Client: The target is a methyltransferase domain-containing protein from Agaricomycetes.

Target sequence: MSGSIDHSSNHPSEVESENTAFNPNDFNPDGEELAFLKSQTGIDNEDALRDHCFKVQASAYEVFPYNCIRRFNFIRLKIARLPAYPHLLELGKERKGAILLDIGCCFGNDVRKAVLDGYPVDNIIASDIQPEFWQLGHEFFRSAQGTFPVPFIPGDAFDQDFLKRSSPVYDTPETPIPDLQALTTLTPLLGHVSAIHASAFFHLFSEEEQYKLAQSLAGLLSPKPGSMIFGAHSGREVPGLRTEFAPKEPGKYMFCHSPESWAELWDGKIFRKNSVKVEVLLISSDRAAKASHVVPQMHWSVTRL

Starting minibinder: MSYYNFALAKYGKELLELQDDGNRGRPTIILTEKEVERFYKLFKEGNEEKLESLASEIVKRNAR

Computed backbone of the complex, before any changes:
């Protein structure tokens, strides 16, 4: 079954049907982001860097005309701006062989930031349904397999042949830790992953799909205390459809959890109650429709106790 | 505007830790845009006393 297309093709935040015009003013990296881009592309001249970003934007938009690509989300420092990021770096430093999975990794900018900040490159796996984006990431960051050897595993997180949906483990798994360079699916990682990063990912899916995705990621997570799932995506103060914005397609609103409903999902429904700590920070805005560049974001972590 | 990113990178973990008093186990913090702007402004002014006061106000408002 190749049937991932139904929930991907119907989600309003992925594919734009009307808005094909690029706005150069959407390229607005802050000082830290600019330094990161210069470092990782090797392009120091800012006009040349800007032109490089526009070229890659156009190439990526031809693959999928995503709003996030049109708005340059691939230049953002996302993982490094999460409250849980220091804990991630500590896991990589202190836990031998601590596997980091970046799921929905797009160009891999977050993986590259983690490596730059000291996460062991040999312990990282990246995954996205669109393998073209990993190649665009190599083009963007001007790298190749030999200079950035993080394994990339394409696949649909909802496909049971790619990632088997399993209950969380609470004891050391009996299966061997897989060779990351040999993986073709994520299922061999069940019970072995120390950290899972998922940003700009969950909100692409319906409430029911978000539940199933949470189940699938929970099955990957090592039972060792400190193992975590973390990320950021659109959230609301009250759980429900984000009707504060007109959707790109009529009736195709994004479902957003609140901090409380997100915590209730993980603590008690996905994991045994009181076996995880859930931390959630939401920046809420009544002005999102007028401010346009500020979207309420929920930043979260789910950490095994 | 980068001030949201600044506030998250600088103060998000601190706020969650202040709310986590050991009584558990689901620290949740909702910040308003105005509170984020105030963190950024006070940081640029170097006013540590007011930053700590603002953090305390936010944690208290989110407590229950």
């Amino acid at each position: 079954m190749s049937g991932s297309i139904d929930h991907s093709s119907n989600h309003p935040s992925e594919v734009e049907s009307e808005n094909t015009a690029f706005n150069p003013n959407d390229f607005n990296p802050d000082g830290e982001e600019l330094a990161f881009l210069k470092s990782q592309t090797g392009i120091d001249n800012e006009d040349a860097l800007r032109d490089h970003c526009f070229k890659v934007q156009a190439s990526a938009y031809e693959v999928f005309p995503y709003n996030c690509i049109r708005r340059f989300n691939f230049i953002r420092l996302k993982i490094a701006r999460l409250p849980a990021y220091p804990h991630l770096l500590e896991l990589g430093k202190e836990r031998k062989g601590a596997i980091l999975l970046d799921i929905g990794c797009c160009f891999g900018n977050d993986v590259r930031k983690a490596v730059l900040d000291g996460y062991p490159v040999d312990n990282i796996i990246a995954s996205d349904i669109q393998p073209e984006f990993w190649q665009l990431g190599h083009e963007f960051f001007r790298s190749a397999q030999g200079t950035f050897p993080v394994p990339f595993i394409p696949g649909d997180a909802f496909d049971q042949d790619f990632l088997k949906r399993s209950s969380p483990v609470y004891d050391t798994p009996e299966t061997p830790i897989p060779d990351l360079q040999a993986l073709t699916t994520l299922t061999p990682l069940l019970g072995h992953v120390s950290a899972i990063h998922a940003s700009a990912f969950f909100h692409l899916f319906s409430e029911e799909e978000q539940y199933k995705l949470a189940q699938s990621l929970a099955g990957l997570l090592s039972p060792k205390p400190g193992s975590m799932i973390f990320g950021a995506h659109s959230g609301r103060e009250v759980p429900g459809l984000r009707t504060e914005f007109a959707p790109k397609e009529p009736g195709k609103y994004m479902f957003c959890h609140s901090p409380e409903s997100w915590a209730e999902l993980w603590d008690g429904k996905i994991f045994r109650k009181n076996s995880v700590k859930v931390e959630v920070l939401l920046i809420s805005s009544d002005r999102a429709a007028k401010a346009s560049h500020v979207v309420p974001q929920m930043h979260w972590s789910v950490t095994r106790l | 505007m980068s001030y949201y990113n600044f506030a998250l990178a600088k103060y998000g973990k601190e706020l969650l830790e202040l709310q986590d008093d050991g009584n558990r186990g689901r620290p949740t913090i909702i910040l308003t845009e105005k509170e984020v702007e105030r963190f950024y402004k006070l940081f640029k002014e170097g006013n540590e006393e007011k930053l700590e006061s603002l953090a305390s106000e936010i944690v208290k408002r989110n407590a229950r």

Consultant: Every structure and binding outcome here is predicted rather than measured.

Client: Would changing the binder's Glu17 to Phe make binding worse or better?

Consultant: Much worse, by prediction. Glu17, in the first helix, has no steady target contact, yet the mutant cannot be placed reliably on the target. The contacts don't explain this.

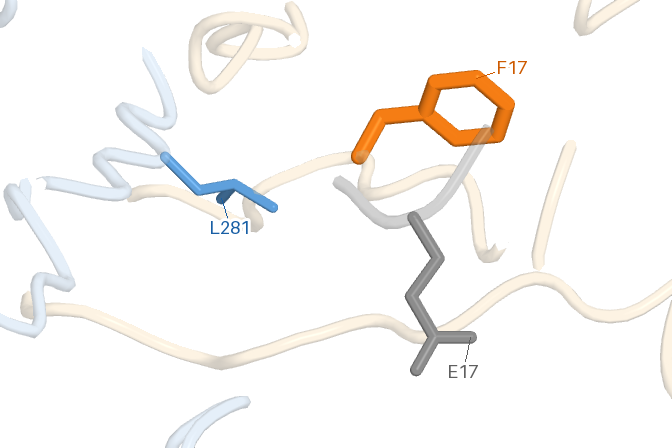
Glu17 to Phe overlaid on the earlier pose near target Leu281, with the old side chain gray, the new one orange and target residues blue. The close-ups each come from a single predicted structure, whose polar contacts are dashed; a bond that most other predictions lack is treated as absent in the text.

Client: True or false: Lys13 to Glu, Ile29 to Thr, Glu33 to Asp and Glu37 to Asp together boost affinity.

Consultant: False; predicted affinity drops sharply, with no dependable binding arrangement. In the template, the best design so far, Lys13 forms a salt bridge with target Glu279, Ile29 lies against target Leu281, and Glu33 pairs with target Arg287. Glu37 has no steady partner. Charge repulsion at 13 and lost hydrophobic surface at 29 are plausible causes, but neither is isolated.

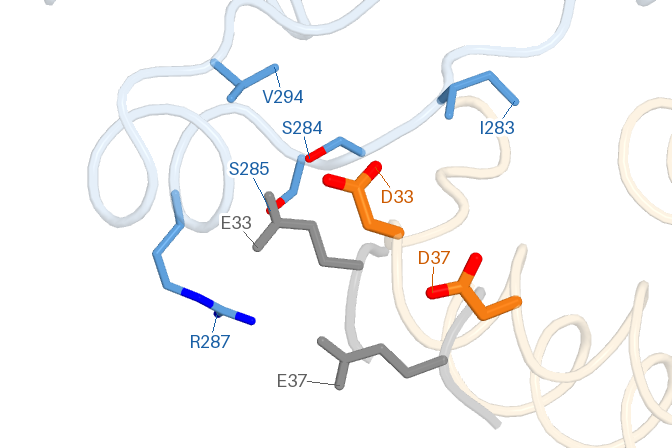
Glu33 to Asp and Glu37 to Asp, with target Ser285 and Arg287.

Client: Might a mutant with Asp20 to Arg, Arg26 to Leu, Ile30 to Thr and Glu33 to Gln bind more poorly?

Consultant: Yes, far poorer binding is expected, and its placement is uncertain. Binder Asp20, Arg26 and Glu33 form salt bridges with target Lys277, Asp267 and Arg287 respectively, while Ile30 rests on target Glu237, Pro259 and Leu282. Giving up those charge pairs while making the strand more polar may be too much at once.

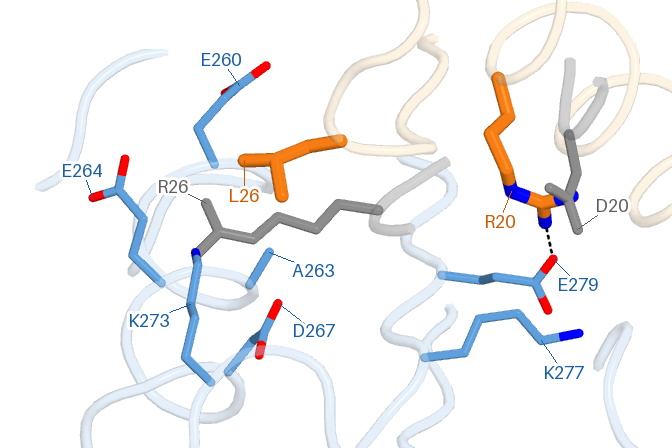
Arg26 to Leu and Asp20 to Arg, with target Asp267 and Lys277.

Client: If the template acquires Leu16 to Phe, Arg26 to Ile, Leu31 to Ile and Ala63 to Glu, which way does binding move?

Consultant: Steeply downward, most likely; no convincing complex is predicted. In the template, Leu16 touches target Pro83 and Glu279, Leu31 fits against target Leu281 and Ile283, and Ala63 has no steady contact. New shapes may disturb that packing, and Ile cannot replace Arg26's salt bridge, but the blame cannot be divided.

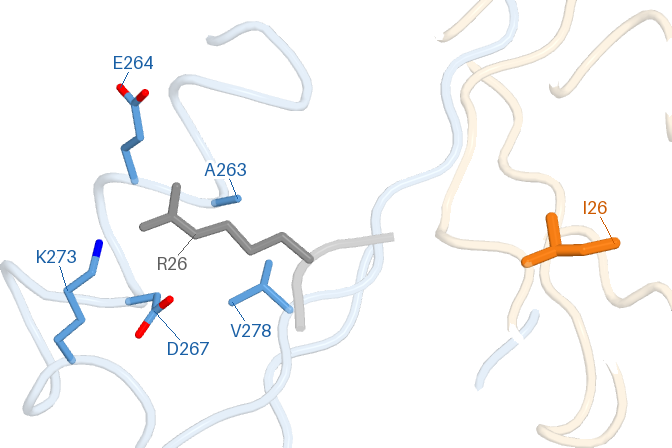
Arg26 to Ile overlaid on the earlier pose, with target Ala263, Glu264 and Asp267.

Client: Rate Thr28 to Ile for its effect on binding.

Consultant: Beneficial, the prediction suggests. In the binder's strand, Thr28 touches target Pro259 and Val280; Ile keeps Pro259 and meets Glu260 instead of Val280. Both residues are beta-branched and suit a strand, but the larger, nonpolar Ile probably covers the start of this target helix better. This mutant becomes the template.

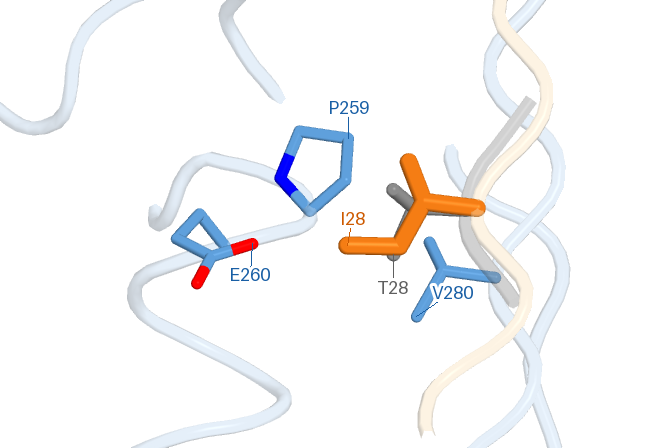
Thr28 to Ile, with target Pro259, Glu260 and Val280.

Client: If we change Gly12 to Ala, do we lose affinity?

Consultant: Yes, predicted affinity falls. Gly12, in the first helix, only grazes target Pro83 and Leu281. Ala presses on Pro83, while binder Leu8 loses contact with target His299. Even a methyl group may nudge the helix out of position here.

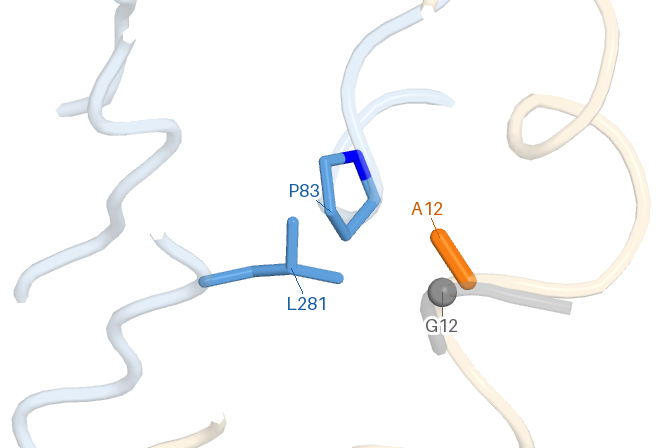
Gly12 to Ala, with target Pro83 and Leu281.

Client: Hypothetically, would Leu8 to Tyr make binding worse or better?

Consultant: Worse, as modelled. Leu8, in the same helix, sits against target Leu281, Ile283 and His299. Tyr trades Ile283 for target Arg81, suggesting that its long, polar-tipped ring fits this largely nonpolar patch less well.

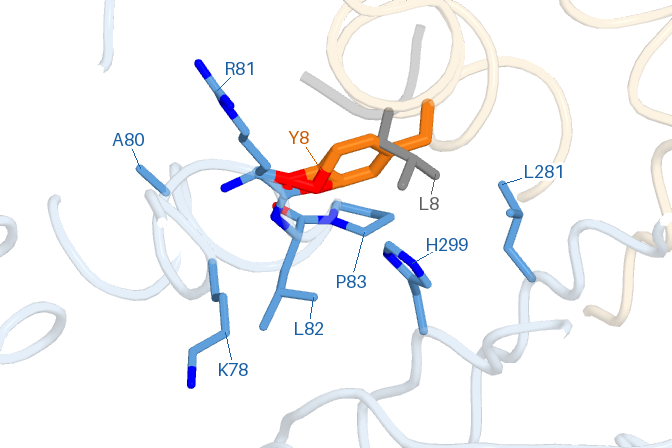
Leu8 to Tyr, with target Arg81, Leu281 and His299.

Client: True or false: Lys13 to Leu, Gly25 to Trp, Pro27 to Asp and Glu33 to Asn raise affinity.

Consultant: False; computed affinity plunges, and no trustworthy pose emerges. Leu cannot keep Lys13's bridge to target Glu279. In the loop, Trp adds bulk where Gly25 skims target Lys277, and Asp puts negative charge where Pro27 touches Glu279. Any of these could outweigh removing Glu33's charge from beside target Asp286.

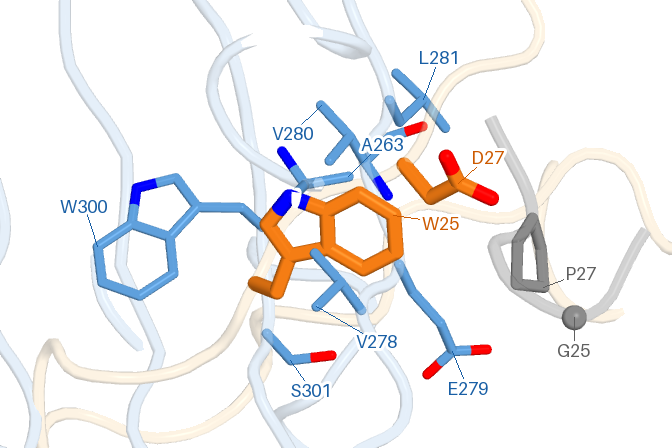
Pro27 to Asp and Gly25 to Trp overlaid on the earlier pose, with target Val278, Glu279 and Val280.

Client: Might the Ile28 to Asn mutant bind more poorly?

Consultant: Yes, poorer binding is expected. Asn touches target Pro259 and Val280, as Thr did, and gives up Glu260. Both polar residues trail Ile, which supports a hydrophobic preference at this strand position.

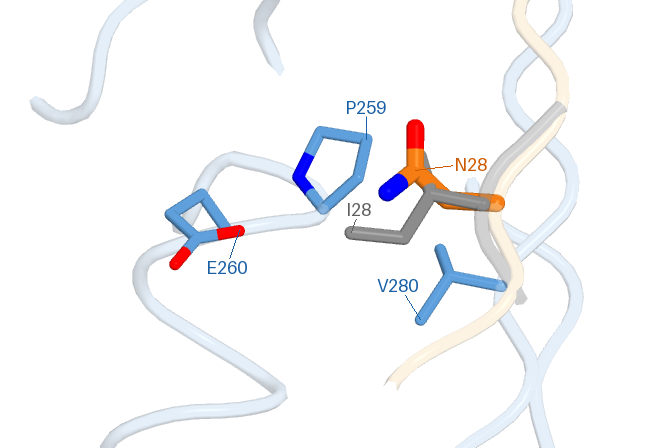
Ile28 to Asn, with target Pro259, Glu260 and Val280.

Client: Suppose the template acquires Pro27 to Leu. Where does binding move?

Consultant: Probably nowhere; predicted binding stays about level. Leu keeps this loop residue's contacts with target Lys277 and Glu279 and its backbone hydrogen bond to Val280. Having the amide hydrogen that proline lacks, it also bonds to target Val278, a gain perhaps offset by lost rigidity. The template keeps Pro27.

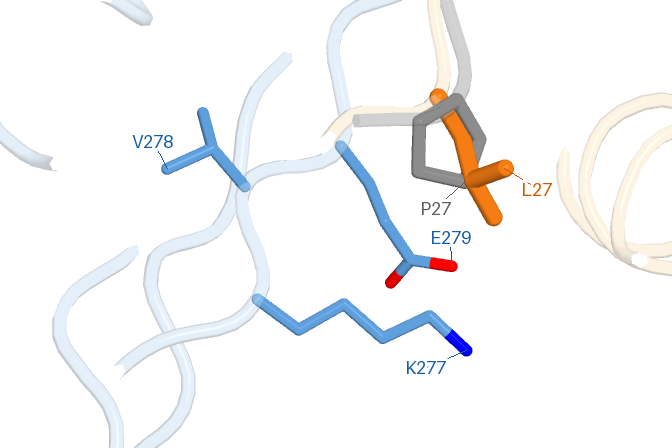
Pro27 to Leu, with target Lys277, Val278 and Glu279.

Client: How would you rate Asp20 to Lys?

Consultant: Harmful to predicted binding. Asp20 reaches from the loop to form a salt bridge with target Lys277, whereas Lys finds no lasting partner. Losing that attraction is the likely cost.

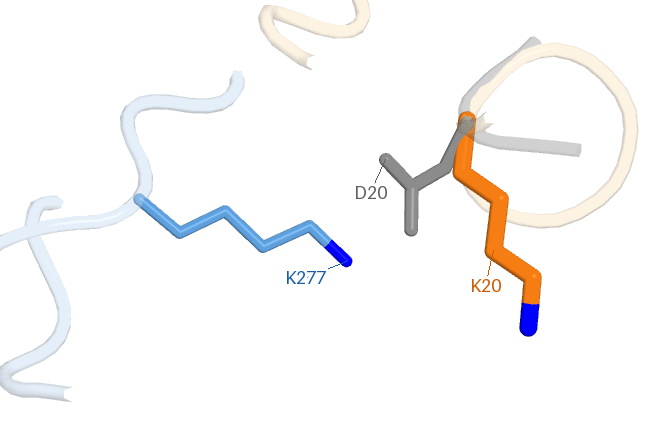
Asp20 to Lys, with target Lys277.

Client: Do we lose affinity with Lys13 to His?

Consultant: Yes, modelled affinity falls. From the first helix, Lys13 lies along target Pro83 and pairs with Glu279. His, shorter and mostly uncharged, only brushes Pro83 and makes no bridge. Reach and positive charge probably both matter.

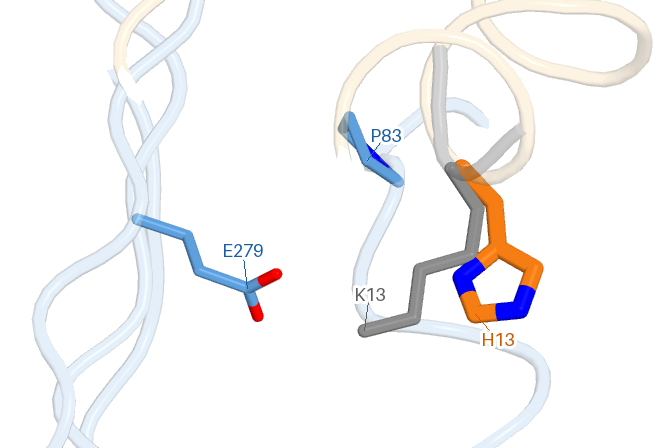
Lys13 to His, with target Pro83 and Glu279.

Client: Would Tyr4 to Asp make the binder worse or better?

Consultant: Better, by prediction. Near the binder's N-terminus, Tyr4 leans on target Ile283; Asp leaves it and makes only glancing contact with target Glu32. Binder Ile30 regains contact with target Glu237, but Leu8 loosens from target Ile283 and His299, and Leu31 loses a hydrogen bond to target Ser284. These contacts don't readily explain the gain. Asp4 joins Ile28 in the template.

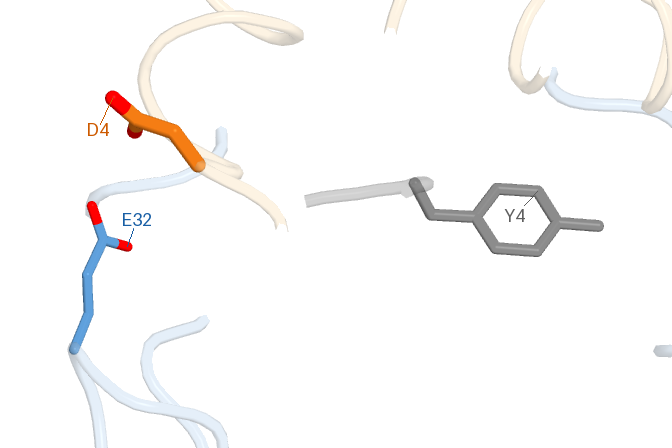
Tyr4 to Asp near target Glu32, with the old binder overlaid on the new pose.

Client: True or false: Phe6 to Tyr, Leu8 to Ile, Asp20 to Asn and Arg26 to Glu boost affinity.

Consultant: False; predicted affinity goes far down. Asn20 loses the bridge to target Lys277, Glu26 faces target Asp267 with a like charge where Arg paired with it, and Lys13's bridge to target Glu279 also disappears. Tyr6, like Phe, hardly touches the target, while Ile8 gains packing against target Pro83, Ile283 and His299. The lost charge pairs probably dominate, though no substitution is isolated.

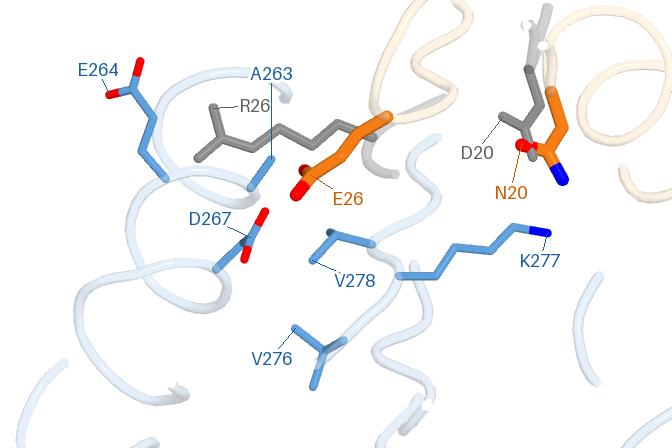
Arg26 to Glu and Asp20 to Asn, with target Asp267 and Lys277.

Client: Might Asn5 to Glu, Phe6 to Ser, Glu33 to Gln and Glu37 to Arg together weaken binding?

Consultant: No; this mutant is expected to bind better. In the first helix, Glu5 exchanges Asn's hydrogen bond to target Asp30 for salt bridges with target Arg76 and Arg81, although Asp30's like charge stays close. Ser6 hydrogen-bonds to target Glu32, which Phe only skimmed.

In the second helix, Gln33 keeps contact with target Ser284 and Ser285 and adds Asp286. Arg37 forms a salt bridge with that same aspartate, where Glu had no steady partner. Better charge matching in both regions is a plausible explanation, but the credit belongs to the group. All four substitutions enter the template.

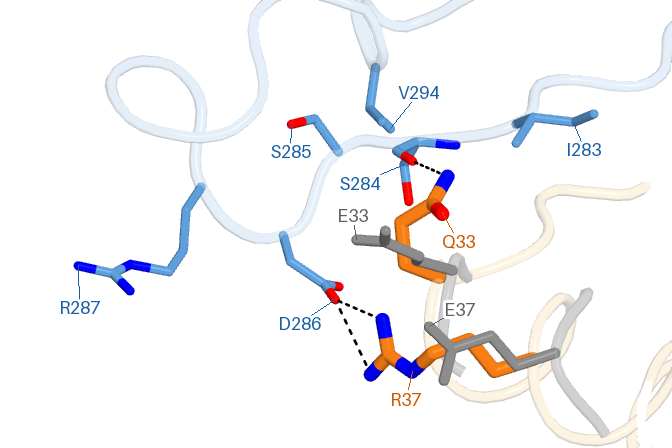
Glu33 to Gln and Glu37 to Arg, with target Ser284, Ser285 and Asp286.

Client: If the template acquires Ala9 to Met, which direction does binding take?

Consultant: Sharply downward, the prediction says. Ala9, in the first helix, nestles against target Arg81, Leu82 and Pro83. Met loses Leu82, binder Glu5 loses its bridge to Arg81, and binder Gln33 slips off target Asp286. The longer side chain probably wedges apart a close fit.

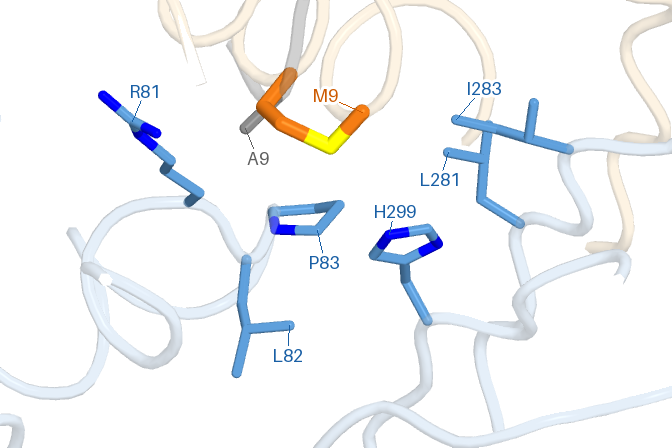
Ala9 to Met, with target Arg81, Leu82 and Pro83.

Client: Which design is best overall?

Consultant: The template carrying Tyr4 to Asp, Asn5 to Glu, Phe6 to Ser, Thr28 to Ile, Glu33 to Gln and Glu37 to Arg. It is predicted to bind far better than the start, with a confidently modelled interface.

Final sequence: MSYDESALAKYGKELLELQDDGNRGRPIIILTQKEVRRFYKLFKEGNEEKLESLASEIVKRNAR

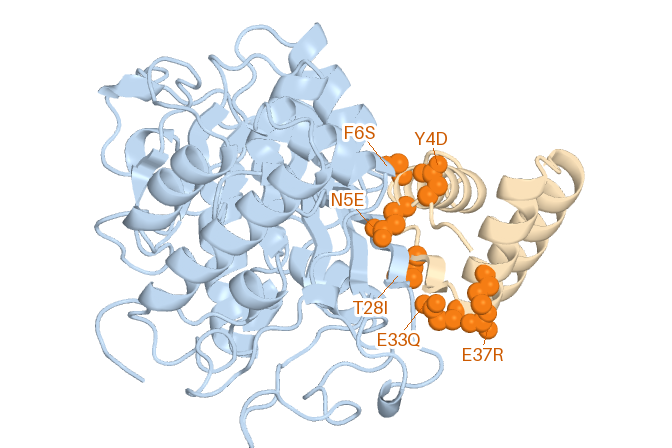
The final complex, with the target pale blue, the binder pale orange and side chains that differ from the start as orange spheres.

Client: What does this target want from a binder?

Consultant: The predictions favor strand pairing, with the backbone of binder residues 27, 29 and 31 bonding to target Val280, Leu282 and Ser284. Hydrophobic side chains run from 28 to 31, with Ile preferred over Thr or Asn at 28, while 27 accepts Pro or Leu.

Around that strand, they favor complementary charges: binder Lys13, Asp20 and Arg26 against target Glu279, Lys277 and Asp267. As a group, they also favor an acid at 5 for target Arg76 and Arg81, a base at 37 for target Asp286, and neutral hydrogen-bonding residues at 6 and 33.

Where the first helix passes target Pro83, small residues fare best: Ala at 9 and Gly at 12. The predictions argue against enlarging either, against Tyr at 8 or Phe at 17, and against removing or reversing the charges at 13, 20 and 26.